# Reading a Nanobody Interface One Substitution at a Time

The target is a DUF3617 domain-containing protein from Hyphomonas.

Target sequence: MRRLVIGALCIVLTGHASGQEAITVNKGSWETTLSMVPELTMFGVRQDIDPEFEFTTECWASEEDTRLDVDTIGIDNCDVLDSRGSDNHLSFDLSCTMDDIELVGDALIVVAPDRNSLQGSMIIEGEAESVSIRMIGLFSGHKTGACTG

Starting nanobody, with residues numbered sequentially along the chain: QVQLVESGGGLVQPGGSLRLSCAASGFTPGIKIMAWFRQAPGKEREGVSWLNVNSGSTTYVDSVKDRFTISRHNANNTVYLQMNMLKPEDTAIYYCAAVNFNFRASDWSFKTYWGQGTQVTVSS

This is the structural model for those sequences.
Amino acid sequence: MRRLVIGALCIVLTGHASGQEAITVNKGSWETTLSMVPELTMFGVRQDIDPEFEFTTECWASEEDTRLDVDTIGIDNCDVLDSRGSDNHLSFDLSCTMDDIELVGDALIVVAPDRNSLQGSMIIEGEAESVSIRMIGLFSGHKTGACTG
Amino acid sequence: QVQLVESGGGLVQPGGSLRLSCAASGFTPGIKIMAWFRQAPGKEREGVSWLNVNSGSTTYVDSVKDRFTISRHNANNTVYLQMNMLKPEDTAIYYCAAVNFNFRASDWSFKTYWGQGTQVTVSS
């Protein structure tokens, strides 16, 4: 199973029939950033919670490495649903699990015209037992050069 | 395992004061919030006060604002609730809670640990 990592997220190729909507990027070395900004409310009272940031560098050397579609986007603990898109953007719904809390929402990924950068966002939310959580995810990536080694 | 032990409850007259303590042990790096809750007879549990472990920020529900103060002794991981100007409607079992969470996309988690509670009775 081949995985494409975006930030700290691992994208797992599942071998399902791929969606018609896919975006492609150029081969090379890529740097990615994922920012996760929570809004936590407990029993009606909002909590002040720091964002999480994750950074990676990867080599995307093959055509399989550079194709993103619903079959290649595997977000841990989430199901990816109902994709739509074109050659420059991909949107989809998310259903995620955080212990006993189900969070649902959507995401969007957009590739620049030169295919050397991409940006993405997601918003998911849910509640259980008077706890509500909204997560805003911001993703960016850009090619830094040729893969080394 | 996270363990929380409350103490300091008791019987007090209206207008009096009590100081509750919550000793926390079995820490994980994910404990981000310490809190006090209460449950009066026949009612649902309600929040009282929250303390953000990292920033030190405190929050209170309106009914206890300016009468109750949550604080922490950083050397022994003890959280306190100073309760002043107590009223009969403050009568309840008071629970300490520790909220563990991780919002990294790779290993999301959210769990609340509860103490066993300490009785506070405000009666003339």

No structure or binding effect described here has been measured; all of them are computed predictions.

## The Late Part of CDR3

Trial 1 makes one substitution, F to G at position 110, late in the binder's CDR3. The G110 variant binds the target much worse, probably. In the starting model, the binder's F110 packs against the target's L40, M98, I101, V131 and I133, and its backbone hydrogen-bonds to D99. With G110 the model gives no reliable placement, so there are no new contacts to compare. A likely reason for the loss is that glycine has no side chain to cover this nonpolar patch. The starting design remains the baseline.

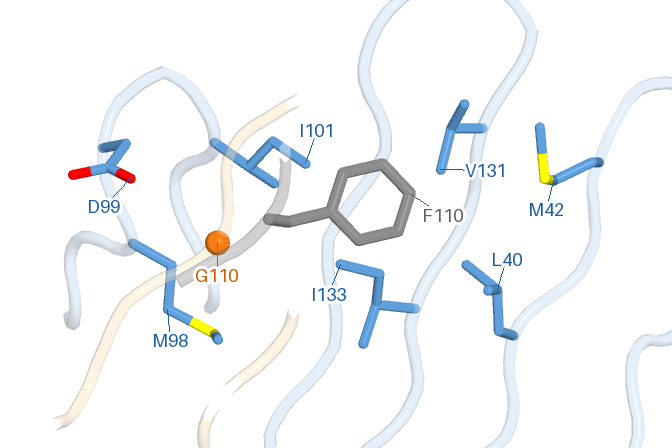
F to G at position 110, with the old side chain in gray, the new residue in orange and target residues in blue, including L40, M98, D99, I101, V131 and I133. The close-ups each come from a single predicted structure, whose polar contacts are dashed; the text goes by what most predictions agree on, which may be fewer bonds.

Trial 2 makes the substitution T to L at position 112, near the end of CDR3. In comparison to the running best, the binder carrying L112 shows a predicted gain in affinity for the target. The original T112 makes only a slight contact with the target's M42. L112 keeps that contact and adds another light one, to V131, while the binder's W114 now packs against F43. Leucine is more nonpolar than threonine, which plausibly suits these neighbors. L112 is carried forward into the baseline.

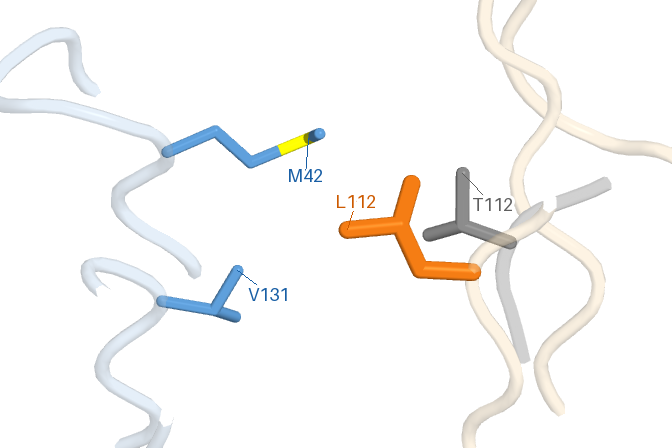
T to L at position 112, shown with the target's M42 and V131.

## CDR2 Alongside CDR3

Trial 3 combines W to E at position 50, in CDR2, with S to N at position 109, in CDR3. If this pair is engineered into the binder, the target will find it a much looser partner, by prediction. In the baseline, W50 packs on the target's V45 and Q47. E50 keeps Q47 and gains a side-chain hydrogen bond to the backbone of D48, but N52 in the binder loses its own bond there. N109 keeps a light touch on M98 and gives up the one on D99, and F110's backbone bond to D99 also disappears. Replacing a large aromatic side chain with a charged one may explain part of the loss, though the pair is not separated. The baseline stands.

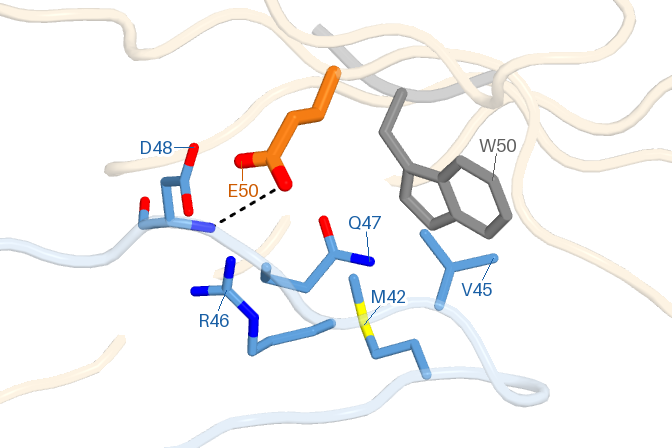
W to E at position 50, shown with the target's M42, V45, R46, Q47 and D48.

Trial 4 combines W to S at position 50 with F to K at position 110. Introducing the pair into the binder decreases its predicted affinity for the target. S50 only grazes the target's Q47, and K110 is left with a slight contact to D99 in place of F110's broad nonpolar packing. The whole binder also shifts in the model. The binder's K32 gains a salt bridge with the target's E52, R45 packs on F43, and V99 trades M42 for L40, while F103 loses I49 and I133. Two large aromatic side chains have gone, and the new contacts probably do not make up for them. The baseline is unchanged.

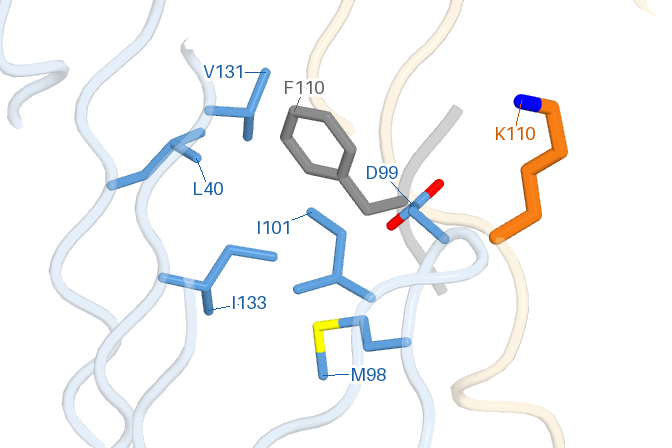
F to K at position 110, from the variant that also changes position 50, shown with the target's L40, M98, D99, I101, V131 and I133.

## The CDR3 Core and Its Acidic Neighbors

Trial 5 tests F to K at position 110 by itself. Under this substitution, the predicted affinity of the binder moves sharply downward. K110 still packs on the target's M98, I101 and I133, keeps the backbone bond to D99 and forms a salt bridge with D100. It loses L40 and V131, however. Nearby, the binder's F103 lets go of M98 and I133 and R104 stops packing on E54, although I33 gains I49 and F101 gains M98 and I133. The likely lesson is that a charged side chain pays a price among nonpolar residues that one salt bridge does not repay. The baseline keeps F110.

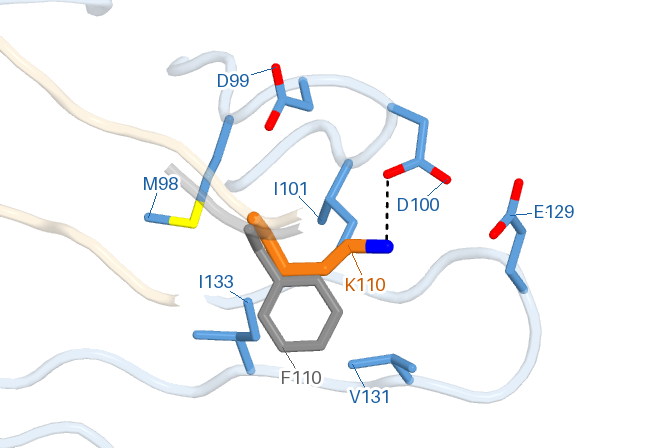
F to K at position 110, shown with the target's M98, D99, D100, I101, E129, V131 and I133.

Trial 6 combines F to I at position 101 with S to A at position 109, both in CDR3. The variant with I101 and A109 binds the target worse, probably. I101 holds the target's I49 and adds P38, while A109 keeps the same light contacts with M98 and D99 as the serine. The changes elsewhere are mixed: K32 gains a salt bridge with E52, I33 packs on I49, and F103 swaps I49 for M36, but R104 loses its salt bridge with E54 and A105 loses M36. Weaker charge pairing at E54 may contribute. The two substitutions cannot be judged separately, and neither is kept.

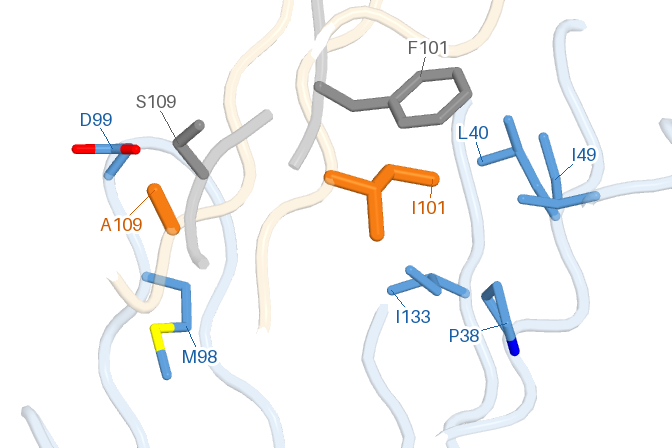
F to I at position 101 and S to A at position 109, shown with the target's P38, L40, I49, M98, D99 and I133.

Trial 7 makes three substitutions: N to H at position 52 in CDR2, and F to S at position 101 and F to V at position 110 in CDR3. In comparison to the running best, the binder carrying all three shows a large predicted loss of affinity for the target. In the baseline, N52's side chain hydrogen-bonds to the backbone of the target's D48, F101 packs on I49, and F110 covers its wide nonpolar patch. The model cannot place the triple variant dependably, so the new contacts are unknown. Losing two aromatic side chains at once is a plausible cause, but the share of each change stays open. The baseline holds.

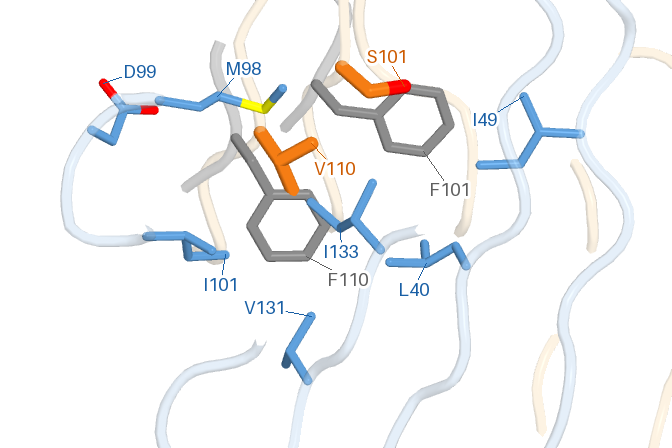
F to V at position 110 and F to S at position 101, shown with the target's L40, I49, M98, D99, I101, V131 and I133.

Trial 8 makes three substitutions within CDR3: R to T at position 104, A to I at position 105, and F to I at position 110. If the trio is engineered into this binder, the target will find it a much looser partner, by prediction. In the baseline, R104 packs on the target's E52 and E54 and forms salt bridges with both; T104 merely brushes E54. I105 packs on E54 but gives up A105's contact with M36 and its backbone bond to E54. I110 retains only M98 and I133. Threonine carries no charge to answer the two glutamates, which probably matters, though the trio hides individual effects. The baseline keeps all three original residues.

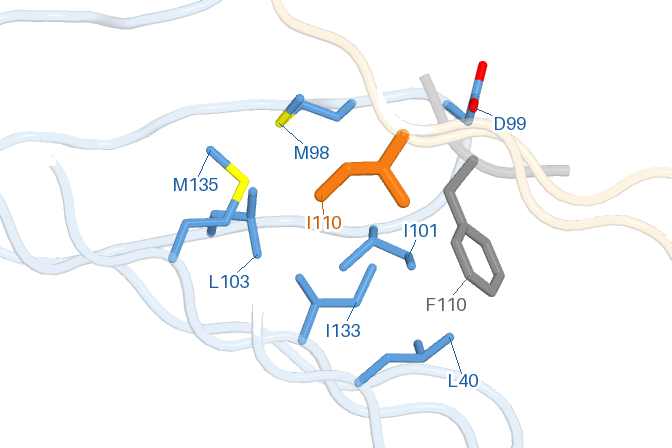
F to I at position 110, from the triple variant, shown with the target's L40, M98, D99, I101, L103, I133 and M135.

## The Middle of CDR3

Trial 9 makes the substitution F to D at position 103. Introducing D103 into the binder decreases its predicted affinity for the target. F103 packs on the target's P38, I49, M98, I133 and M135. D103 keeps M135 and sits against E52, a residue of the same negative charge. F101 picks up P38, M98 and I133, but I33 loses Q47, R104 loses its salt bridge with E54, and A105 loses M36. Repulsion between the binder's new acid and the target's E52 is a reasonable explanation. The baseline retains F103.

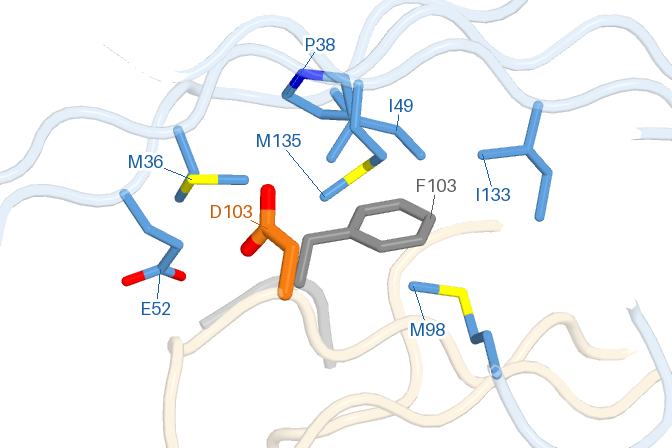
F to D at position 103, shown with the target's M36, P38, I49, E52, M98, I133 and M135.

Trial 10 combines S to Q at position 106 with F to P at position 110. Under this pair, the predicted affinity of the binder moves sharply downward. S106 lightly meets the target's A8, E54 and D76, whereas Q106 meets only D76. P110 packs on L103, I133 and M135 in a shifted pose, without F110's backbone bond to D99. K32 gains I49 and a salt bridge with E52, and I33 gains L40, but V99 loses M42 and F103 loses I49 and M98. Proline is smaller than phenylalanine and not aromatic, so poorer coverage of the patch is a likely factor. Neither substitution is kept.

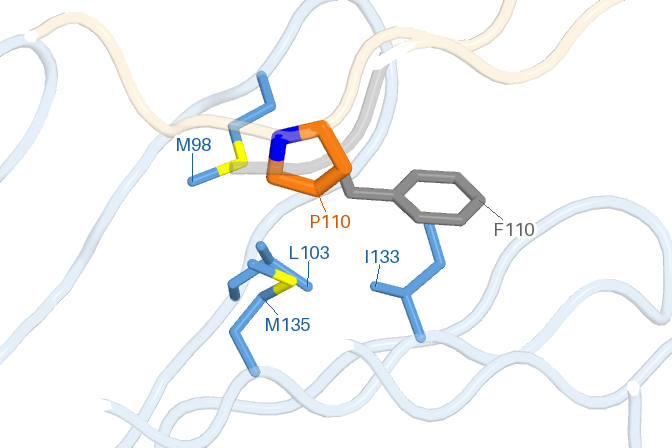
F to P at position 110, with the old binder laid onto the new pose, shown with the target's M98, L103, I133 and M135.

Trial 11 makes the substitution F to W at position 110. The W110 variant binds the target worse, probably. W110 still packs on the target's L40, M98, V131 and I133, but it loses I101 and the backbone hydrogen bond to D99. Tryptophan is aromatic like phenylalanine but bulkier, so the extra size may be what this place accommodates poorly. F110 stays in the baseline.

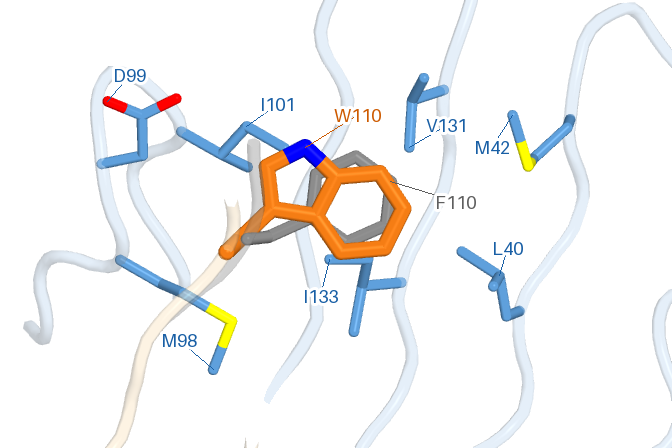
F to W at position 110, shown with the target's L40, M42, M98, D99, I101, V131 and I133.

Trial 12 combines F to L at position 101 with W to F at position 108, both in CDR3. In comparison to the running best, the binder carrying the pair shows roughly no change in predicted affinity for the target. L101 touches the target's P38, I49 and I133 only lightly. F108 keeps most of W108's packing, adds I75, M135 and a backbone bond to N77, and loses M122 and the tryptophan side chain's bond to the backbone of T97. F103 moves from M98 and I133 to M36, P51 and E52, and R104 stops packing on E52. Gains and losses seem to balance, perhaps because both replacements remain nonpolar. The baseline does not change.

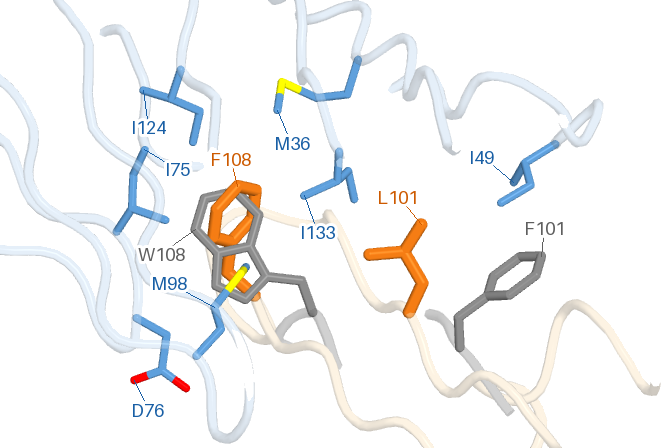
W to F at position 108 and F to L at position 101, shown with the target's M36, I49, I75, D76, M98, I124 and I133.

Trial 13 combines F to A at position 103 with W to M at position 108. If the pair is engineered into this binder, the target will find it a tighter partner, by prediction. A103 keeps the target's P38 and M135 and meets E52, while giving up I49, M98 and I133. M108 packs on C96, M98, I124 and M135, without W108's contacts to M36, C78 and M122 or its bond to T97. Elsewhere, F101 gains P38 and M98, and I33 exchanges Q47 for I49. Unlike D103, A103 brings no charge toward E52, which may help, but the pair is not separated. A103 and M108 join L112 in the baseline.

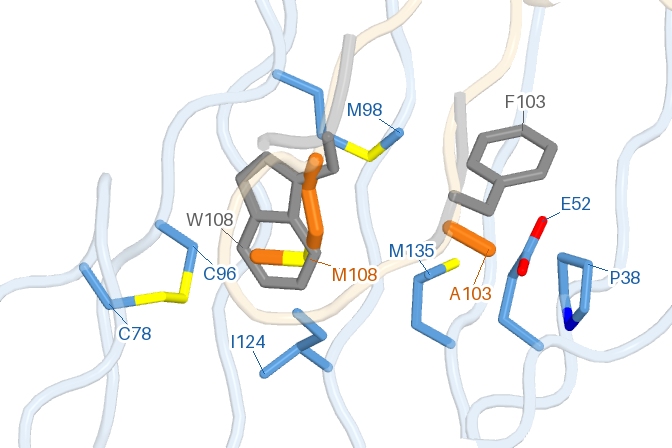
W to M at position 108 and F to A at position 103, shown with the target's P38, E52, C78, C96, M98, I124 and M135.

## CDR2 and the CDR3 Core Again

Trial 14 combines W to S at position 50 with F to W at position 101. Introducing the pair into the binder greatly decreases its predicted affinity for the target. S50 packs on the target's M42 but loses V45 and Q47. In the current baseline, F101 packs on P38, L40, I49, M98, I133 and M135; W101 keeps only I49. R45 gains a salt bridge with E129 and A103 gains M36, yet A103 loses P38 and M135, R104 loses its packing on E52, and the binder's D107 comes near the like-charged D76. The shrunken nonpolar contact is the likeliest reason, with blame undivided. The baseline stays put.

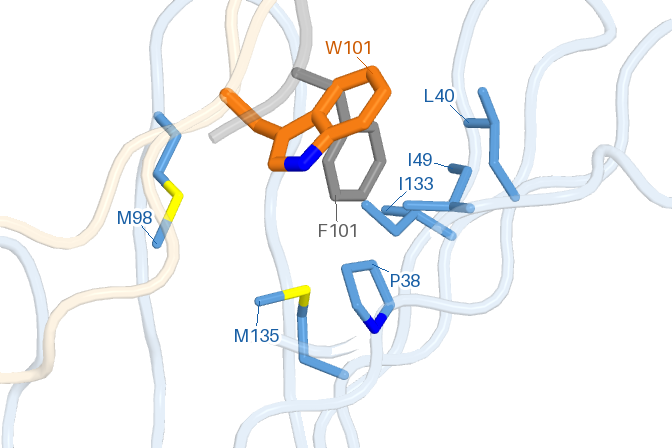
F to W at position 101, from the variant that also changes position 50, shown with the target's P38, L40, I49, M98, I133 and M135.

## The Two Ends of CDR3

Trial 15 makes the substitution K to R at position 111. Under R111, the predicted affinity of this binder barely moves. K111 has no lasting contact with the target, and R111 adds only a faint one with D99. Both side chains are positively charged, which fits the small effect. The baseline keeps K111.

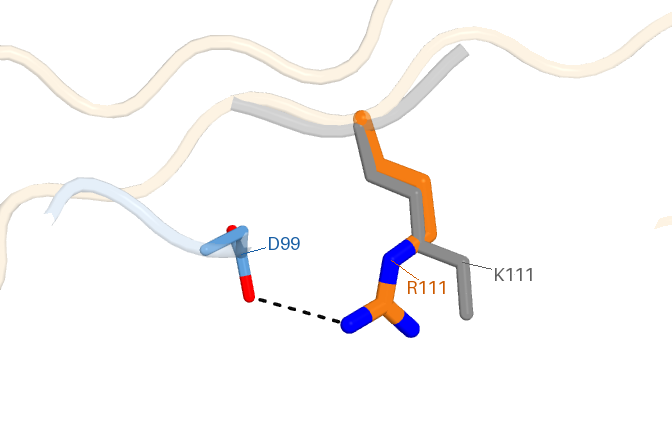
K to R at position 111, shown with the target's D99.

Trial 16 makes the substitution V to L at position 99, at the start of CDR3. The L99 variant binds the target about equally, probably. V99 packs on the target's M42, and L99 reaches both M42 and L40. I33 gains M42 and Q47, and W50 gains M42, but M108 loses I124, F110 loses L40 and L112 loses M42. One nonpolar side chain replaces another, and the contacts look redistributed more than increased. V99 remains in the baseline.

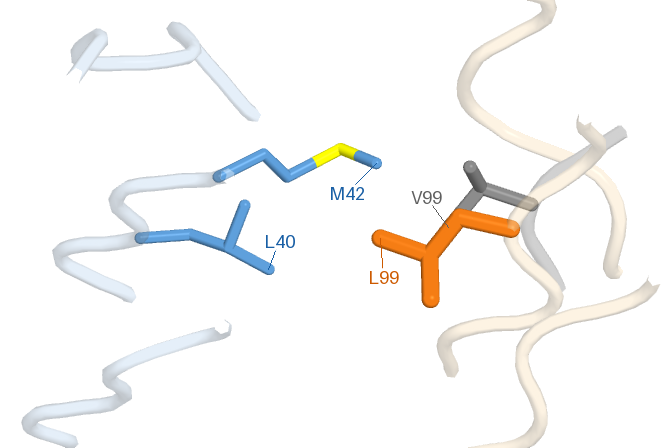
V to L at position 99, shown with the target's L40 and M42.

Trial 17 combines V to L at position 99, F to Y at position 110 and K to R at position 111. In comparison to the running best, the binder carrying all three shows a predicted gain in affinity for the target. L99 again packs on the target's L40 and M42. Y110 keeps M98, I101, V131, I133 and the backbone bond to D99, loses L40, and adds packing and a backbone-to-backbone bond with D100. R111 now packs on D100 and forms a salt bridge with it. I33 gains M42 and Q47, and S106 gains a backbone bond to E54, while M108 loses I124 and L112 loses M42.

The opposite charges of R111 and D100 plausibly help. L99 and R111 were each about neutral alone, but Y110 was not tested alone, so the gain may come from it or from the combination. All three enter the baseline.

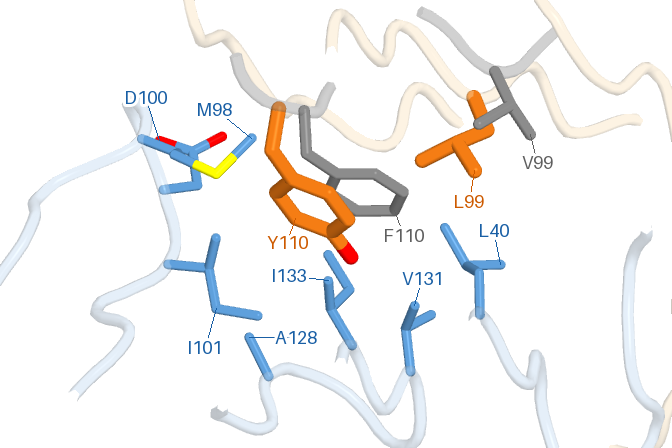
F to Y at position 110 and V to L at position 99, from the triple variant, shown with the target's L40, M98, D100, I101, A128, V131 and I133.

## The CDR3 Contact with E54

Trial 18 makes the substitution S to P at position 106. If P106 is engineered into this binder, the target will find it a much looser partner, by prediction. In the baseline, S106 hydrogen-bonds to the target's E54 through both its backbone and its side chain. P106 has neither bond and only skims D76 and N77. K32 gains I49, but F101 loses L40, A103 loses P38, and R104 stops packing on E54. Proline lacks serine's polar side chain, a likely part of the loss. S106 stays.

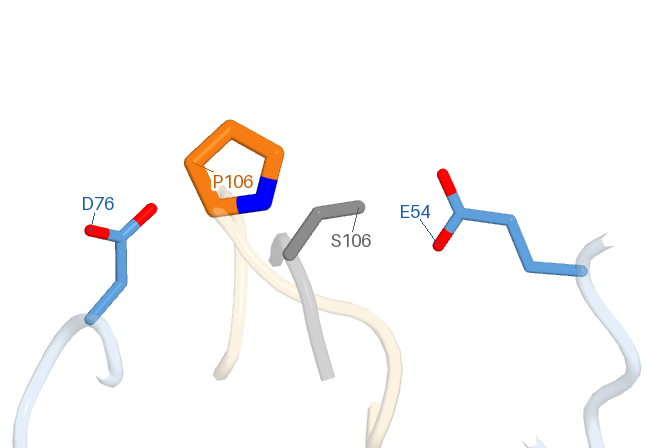
S to P at position 106, shown with the target's E54 and D76.

The overall best is therefore the binder from trial 17, carrying L99, A103, M108, Y110, R111 and L112, with a predicted affinity far better than that of the starting design.

Final binder sequence: QVQLVESGGGLVQPGGSLRLSCAASGFTPGIKIMAWFRQAPGKEREGVSWLNVNSGSTTYVDSVKDRFTISRHNANNTVYLQMNMLKPEDTAIYYCAALNFNARASDMSYRLYWGQGTQVTVSS

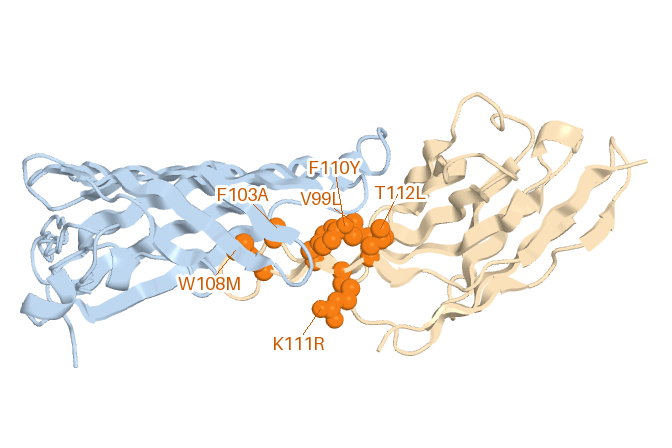
The whole final complex, with the target in pale blue, the binder in pale orange, and side chains that differ from the start as orange spheres.

## What This Target Wants from a Binder

The predictions favor a mostly nonpolar CDR3 core with polar and charged contacts around it. Position 110 matters most clearly: it calls for an aromatic side chain the size of phenylalanine or tyrosine, over the target's M98, I101, V131 and I133. Glycine, lysine and tryptophan each lose there on their own; valine, isoleucine and proline lose only in combinations, so the case against them is weaker.

Position 101 also favors a nonpolar side chain, with phenylalanine kept throughout; leucine was tolerated alongside a change at 108. Position 108 accepts several nonpolar side chains, with methionine in the best design. Position 103 does not need a large aromatic, but an acid near E52 is best avoided. Leucine suits position 112, and leucine or valine serves at 99.

Around this core, the model favors R104 opposite E52 and E54, S106 bonded to E54, and R111 opposite D100. The evidence for R104 comes from a triple change, and R111 helps only in company. In CDR2, W50 covers V45 and Q47, and both glutamate and serine there appear only in losing combinations. N52, bonded to the backbone of D48, is also worth keeping, though it was never tested alone.

The broader caution is that a new salt bridge does not guarantee a predicted gain. K110 gained one with D100 and still lost badly, so charge belongs beside the target's acids, not in the nonpolar core.